Engineer: The target is shikimate kinase from Bacteroidota: MASGKSWLGRNLARELGLDFYDLDAMVEEKTGKTISAIFDEEGEEKFREKEREALHSTAELDNCVIATGGGTPCFYDNMQWMNTQGITLFIDAPVELLVKRLLGNEKRPLVKGMDEQQLTRFIEEKLAERLPFYNQSHLCLQPDGHSDRHLEVLVDYLGRFI

The starting minibinder is: DEKEEIRERLEKLMKRLKKKAKKSKGNEDKSKRYKAIFVIVKFIMLFLKDNGSIDIKNIKDLLNNLEKFEKLRIFIIDY

Backbone model:
Amino acid sequence: MASGKSWLGRNLARELGLDFYDLDAMVEEKTGKTISAIFDEEGEEKFREKEREALHSTAELDNCVIATGGGTPCFYDNMQWMNTQGITLFIDAPVELLVKRLLGNEKRPLVKGMDEQQLTRFIEEKLAERLPFYNQSHLCLQPDGHSDRHLEVLVDYLGRFI
Amino acid sequence: DEKEEIRERLEKLMKRLKKKAKKSKGNEDKSKRYKAIFVIVKFIMLFLKDNGSIDIKNIKDLLNNLEKFEKLRIFIIDY
């Protein structure tokens, strides 16, 4: 996942002097399989079990930022678990920005064959399903429509108090 | 009101974090933790000041748990 999610998490970690972890990478490391291979060979239910296990293993980590998968908060008690185990930050990007990220630099969205209008509708529907979970986050950051500036906005905010 | 109560809790927390950061000189992991939490607390105060889209219940939940955390973890949630 090249835009937004990993970039913001890595840069937040760097600015705060914290380590950075990617939950999907943790699942791949623990299983020896790519996310795609797990879905294809074992199905979503098995992936979500492995994801939950990887999430719980972060209880051993300290001084870190953990980027989760977009579906992570929506299964089991994961959202509640994260809220009791750390600080949760929802990046509330507008749908237009999400569409541009998937069309521009994403090589193979799983929604192959969709034009921009179809992709927008798909994202709107998926986001509507997920928002009840995302909105349980402690904090919410709304980017200004220029995704490469998310960290600059956050750092500028933080710098005002130093 | 509820926003003012939260502001007072955050100010008290900042004072305690400053003290803990001073006492933790020589322990780099603890010093990093307290400084990072301090920055996050200031960030929350900015949102309260600007009437941002912060849910008061969610912030109260954070504050109730924040001093109990023995480890600092920040979970990023993004579509």

Analyst: All structures and binding changes here are computed predictions, not laboratory measurements.

Engineer: Up, down or flat: predicted binding after Leu72Gln/Ile74Thr in the binder's strand?

Analyst: Down. Both positions keep their backbone pairing with the target, but Gln72 gives up leucine's contact with target Leu18, and Thr74 puts a hydroxyl beside target Val65. This patch probably prefers nonpolar partners. The starting design remains the current lead.

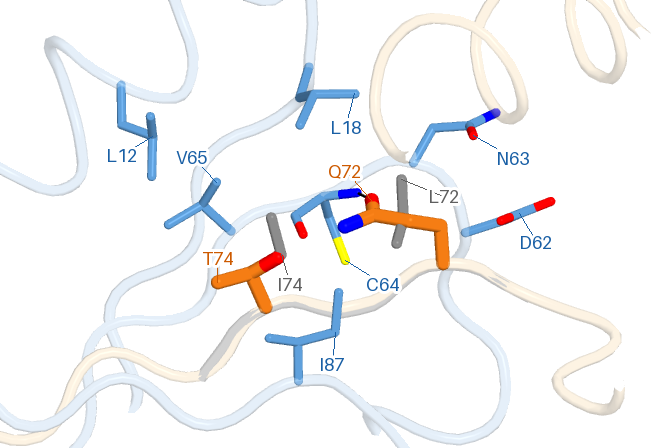
Leu72Gln/Ile74Thr near target Leu18 and Val65, with old side chains gray, new ones orange and target residues blue. The close-ups each come from a single predicted structure, whose polar contacts are dashed; the description keeps to bonds found in a majority of the models.

Engineer: Is Phe43Ile/Leu72Arg predicted to outperform the current lead?

Analyst: No, it underperforms. Ile43, in the second helix, loses phenylalanine's contact with target Leu154, while Arg72 trades target Leu18 for a side-chain hydrogen bond to Asn63. The binder shifts, and its Arg33 loses a salt bridge to target Asp62.

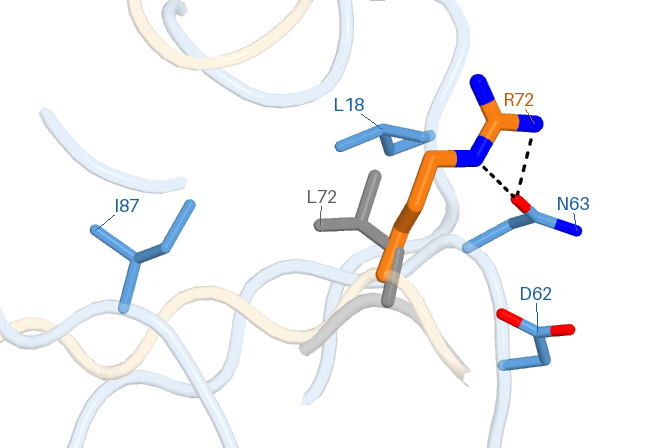
Leu72Arg with target Leu18, Asp62 and Asn63.

Engineer: Is Asn65Tyr/Tyr79Phe likely to gain or lose affinity?

Analyst: It is predicted to gain, and becomes the current lead. In the third helix, Asn65 only grazed the target; tyrosine lies along target Gln85, Gly86 and Ile87 and hydrogen-bonds to Gln85's backbone. At the binder's tail, Phe79 keeps its neighbours and adds target Arg130 and Tyr134. Broader ring contact may help at either site.

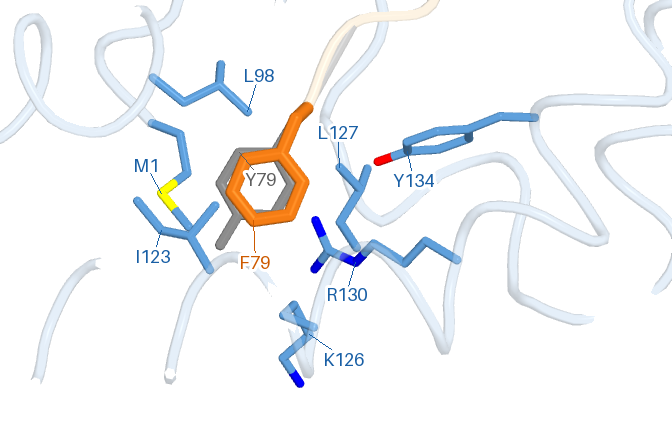
Tyr79Phe among target Leu98, Leu127, Arg130 and Tyr134.

Engineer: What does Asp29Val/Arg73Asn do to the modelled strength of the complex?

Analyst: Nothing notable, so the lead stays. Position 29 bonds to target Asn63 through its backbone, which valine can also do. In the strand, Asn73 loses arginine's hydrogen bonds to target Ala59 and Gln85 but finds the backbone of Asn63 and Cys64, perhaps compensating.

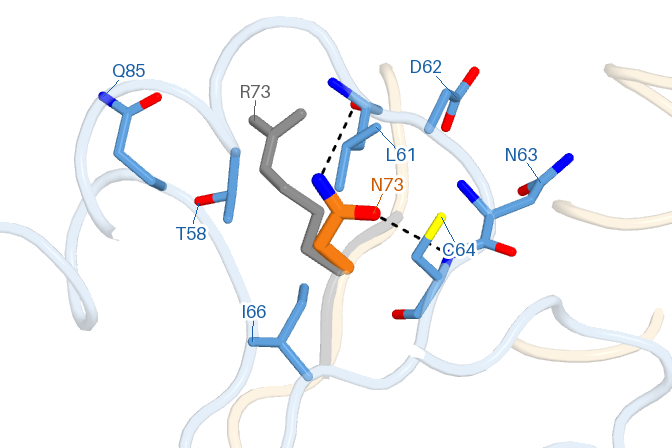
Arg73Asn beside target Leu61, Asn63, Cys64 and Gln85.

Engineer: In which direction does Tyr65Leu/Ile74Val push predicted binding?

Analyst: Nowhere; it stays put. Val74 preserves isoleucine's contacts with target Val65 and Ile87. Leu65 retains only target Gly86, suggesting that the tyrosine's hydrogen bond is dispensable.

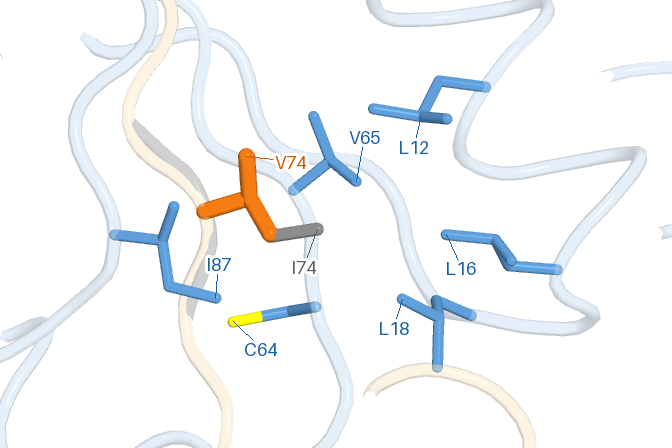
Ile74Val next to target Val65 and Ile87.

Engineer: Up, down or flat for Ile74Met/Phe75Tyr?

Analyst: Flat, in the prediction. The longer Met74 reaches target Leu12. Tyr75 occupies much the same pocket as phenylalanine, among target Leu55, Trp81 and Met82, gaining a hydrogen bond to Thr58 but losing Thr88. Neither replacement is carried forward.

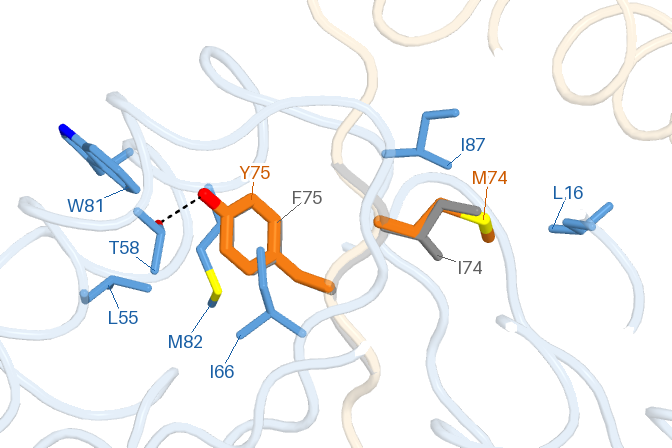
Ile74Met/Phe75Tyr with target Leu55, Thr58, Trp81 and Ile87.

Engineer: Should Asn58Gln/Leu66Tyr, both in the third helix, outperform the current lead?

Analyst: No, it is predicted to underperform badly. Asn58 hydrogen-bonded to the backbone of target Asn135 and Ser137; glutamine, one carbon longer, only touches His138. Leu66 rested against target Ile87, whereas tyrosine finds no lasting partner. Both sites may need a precise fit, though their effects cannot be separated.

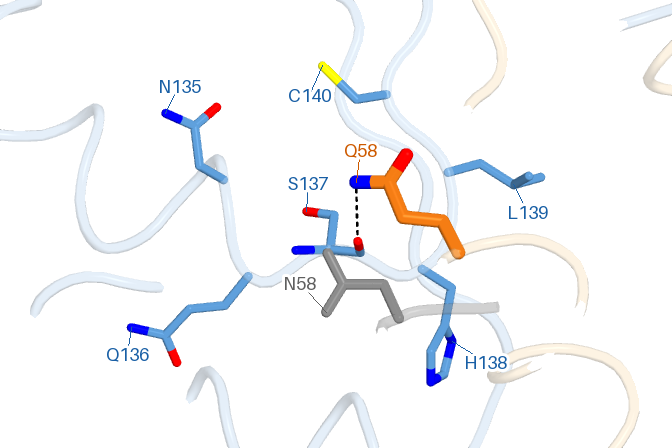
Asn58Gln beside target Asn135, Ser137 and His138.

Engineer: Assess the likely affinity of Ile44Asn/Phe79Val.

Analyst: A loss is expected. Asn44, in the second helix, actually adds a hydrogen bond to target Cys140's backbone, but may pay for placing an amide against Leu139. The smaller Val79 no longer reaches target Ile123, Lys126 or Arg130. Either replacement could be responsible.

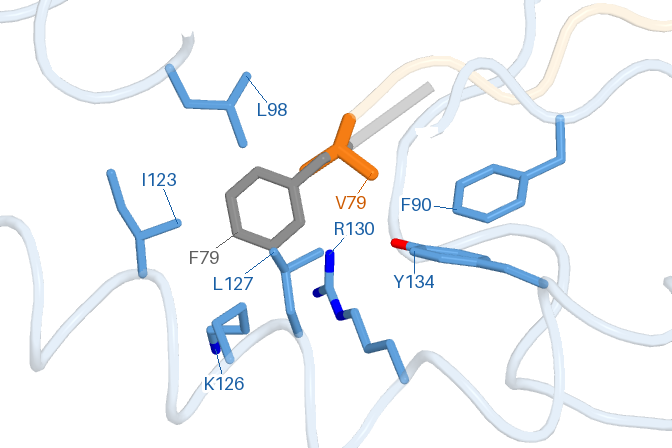
Phe79Val among target Leu98, Ile123, Leu127 and Tyr134.

Engineer: What does Leu62Asn/Arg73Tyr do to the complex?

Analyst: It greatly weakens the predicted binding, and the binder moves. Leu62, in the third helix, nestled against target Ile87, His138 and Leu139; asparagine holds none of them. Tyr73 keeps the strand pairing but loses target Gln85. Since Asn73 also lost that partner in a tolerated step, I suspect the missing leucine, although the ring's bulk could matter.

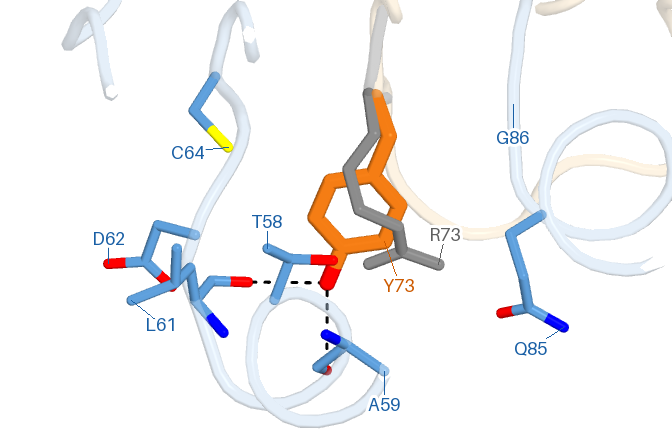
Arg73Tyr near target Ala59, Leu61 and Gln85.

Engineer: Which way does Lys32Phe/Ala36Val, in the second helix, push predicted binding?

Analyst: Downward. Phe32 settles against target Leu16 and Gly17, where lysine made little contact. However, Val36 loses alanine's contact with target Leu18, and binder Val39 leaves target Leu16. Added bulk may keep this helix from seating closely.

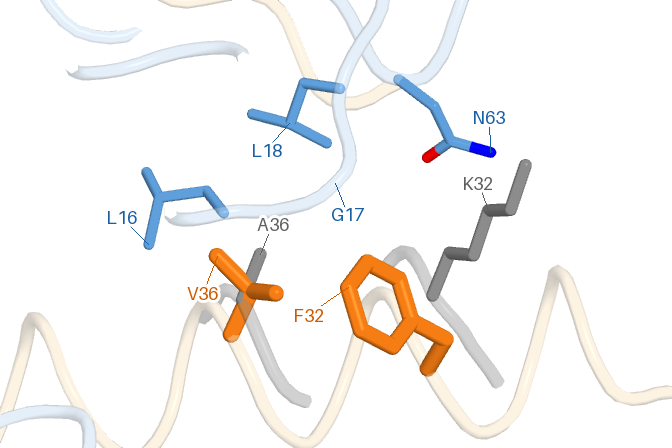
Lys32Phe/Ala36Val facing target Leu16, Gly17 and Leu18.

Engineer: Up, down or flat after Leu46Met/Phe79Asn?

Analyst: Predicted binding is flat, and the lead stands. Met46, in the second helix, exchanges target Tyr157 and Phe161 for Val153. Asn79 touches less than the ring did, but hydrogen-bonds to target Tyr134. Shrinking the tail residue therefore need not be costly.

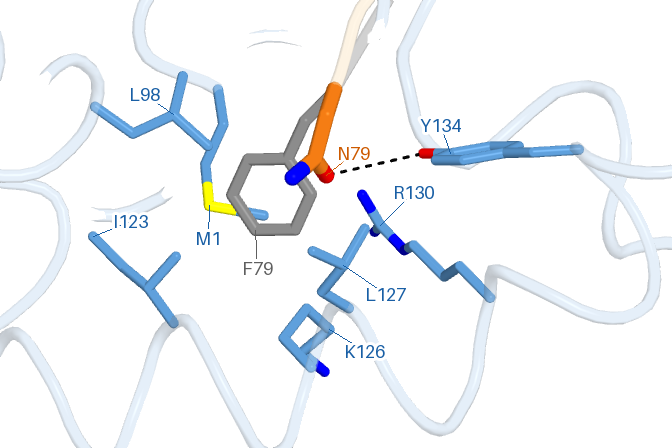
Phe79Asn with target Leu98 and Tyr134.

Engineer: Does Leu62Phe/Phe75Leu beat the current lead in the prediction?

Analyst: No, it falls short. Phe62 keeps leucine's partners, but Leu75 no longer reaches several target residues, including Leu55 and Trp81. An underfilled pocket is the likelier explanation, though this step does not isolate it.

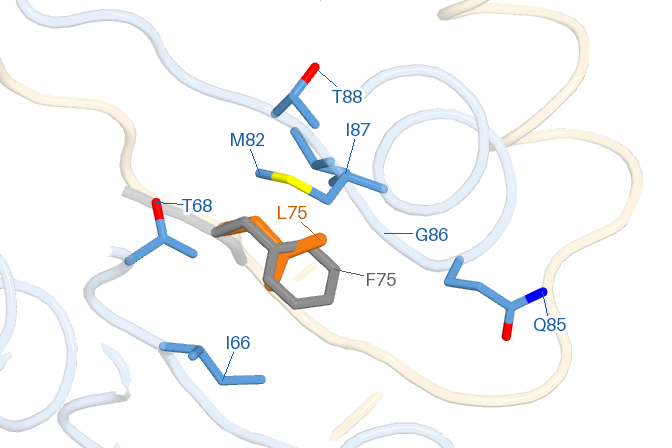
Phe75Leu among target Ile66, Met82 and Thr88.

Engineer: Is Arg73Ile/Phe79Gln likely to gain or lose affinity?

Analyst: Likely neither; predicted affinity holds. Ile73 gives up all of arginine's side-chain hydrogen bonds, yet stays against target Leu61, Cys64 and Ile66 and pairs with Ile87. The backbone pairing may be what counts here. Gln79 keeps target Leu98 and Tyr134 and adds Phe90.

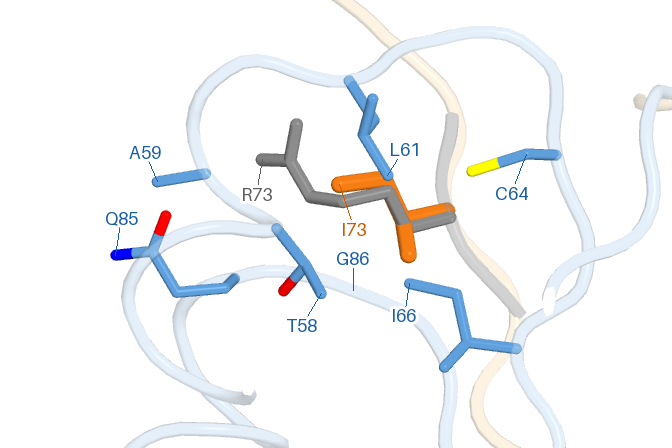
Arg73Ile beside target Leu61, Cys64 and Ile66.

Engineer: What does Leu46Val/Ile77Met do to the modelled complex?

Analyst: It strengthens it, giving a new current lead. Val46 keeps target Tyr157 but releases Phe161. In the strand, Met77 retains target Pro73, Met79, Thr88 and Phe90, adding Leu89 while leaving Met82 and Tyr134. Flexible, unbranched methionine may fit better, but the contacts alone do not explain the gain.

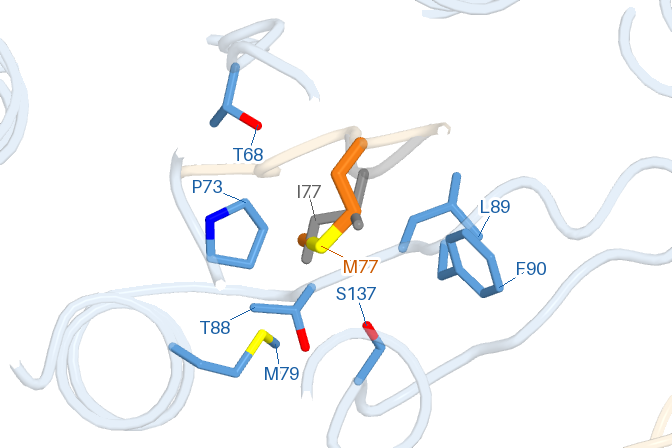
Ile77Met among target Pro73, Met79, Leu89 and Phe90.

Engineer: In which direction does Phe75Tyr/Met77Ile push predicted binding?

Analyst: Downward. Tyr75 again bonds to target Thr58 and loses Thr88, while Ile77 regains target Met82 and Tyr134 but leaves Leu89. Tyr75 was tolerated earlier alongside Met74, which points tentatively to the loss of Met77.

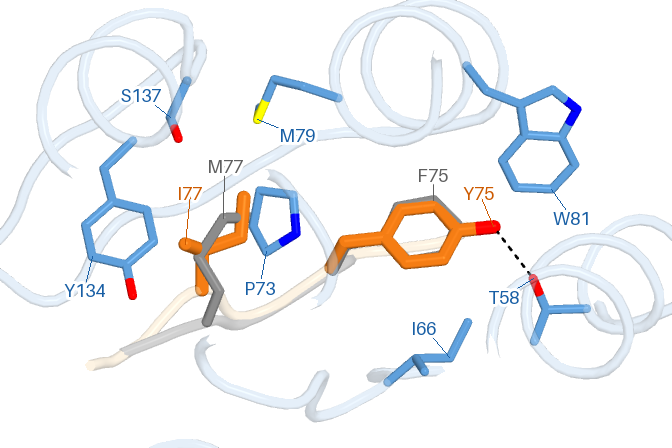
Phe75Tyr/Met77Ile with target Thr58, Pro73, Met79 and Trp81.

Engineer: Which design is best overall?

Analyst: The one carrying Leu46Val/Asn65Tyr/Ile77Met/Tyr79Phe, predicted to bind far better than the start, with a confidently modelled interface: DEKEEIRERLEKLMKRLKKKAKKSKGNEDKSKRYKAIFVIVKFIMVFLKDNGSIDIKNIKDLLNYLEKFEKLRIFIMDF

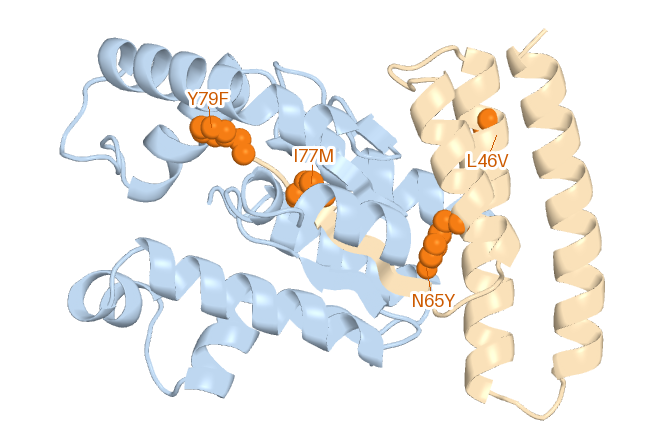
The whole final complex, with the target pale blue, the binder pale orange and side chains that differ from the start as orange spheres.

Engineer: What does this target want from a binder?

Analyst: The predictions favor a strand, binder positions 72 to 77, paired by its backbone with the target's strands on both sides. It does best with leucine at 72, a nonpolar side chain at 74, an aromatic ring at 75 and probably methionine at 77. From the helices, they favor small Ala36, Phe43, the short amide of Asn58, and leucines at 62 and 66 against target Ile87. Positions 65, 73 and 79 appear more forgiving.

They disfavor polar residues at 62, 72 and 74, a smaller side chain at 75, and extra bulk at 36, 58 or 66, and new hydrogen bonds alone do not reliably help. Because replacements came in pairs, each single-position preference remains an inference.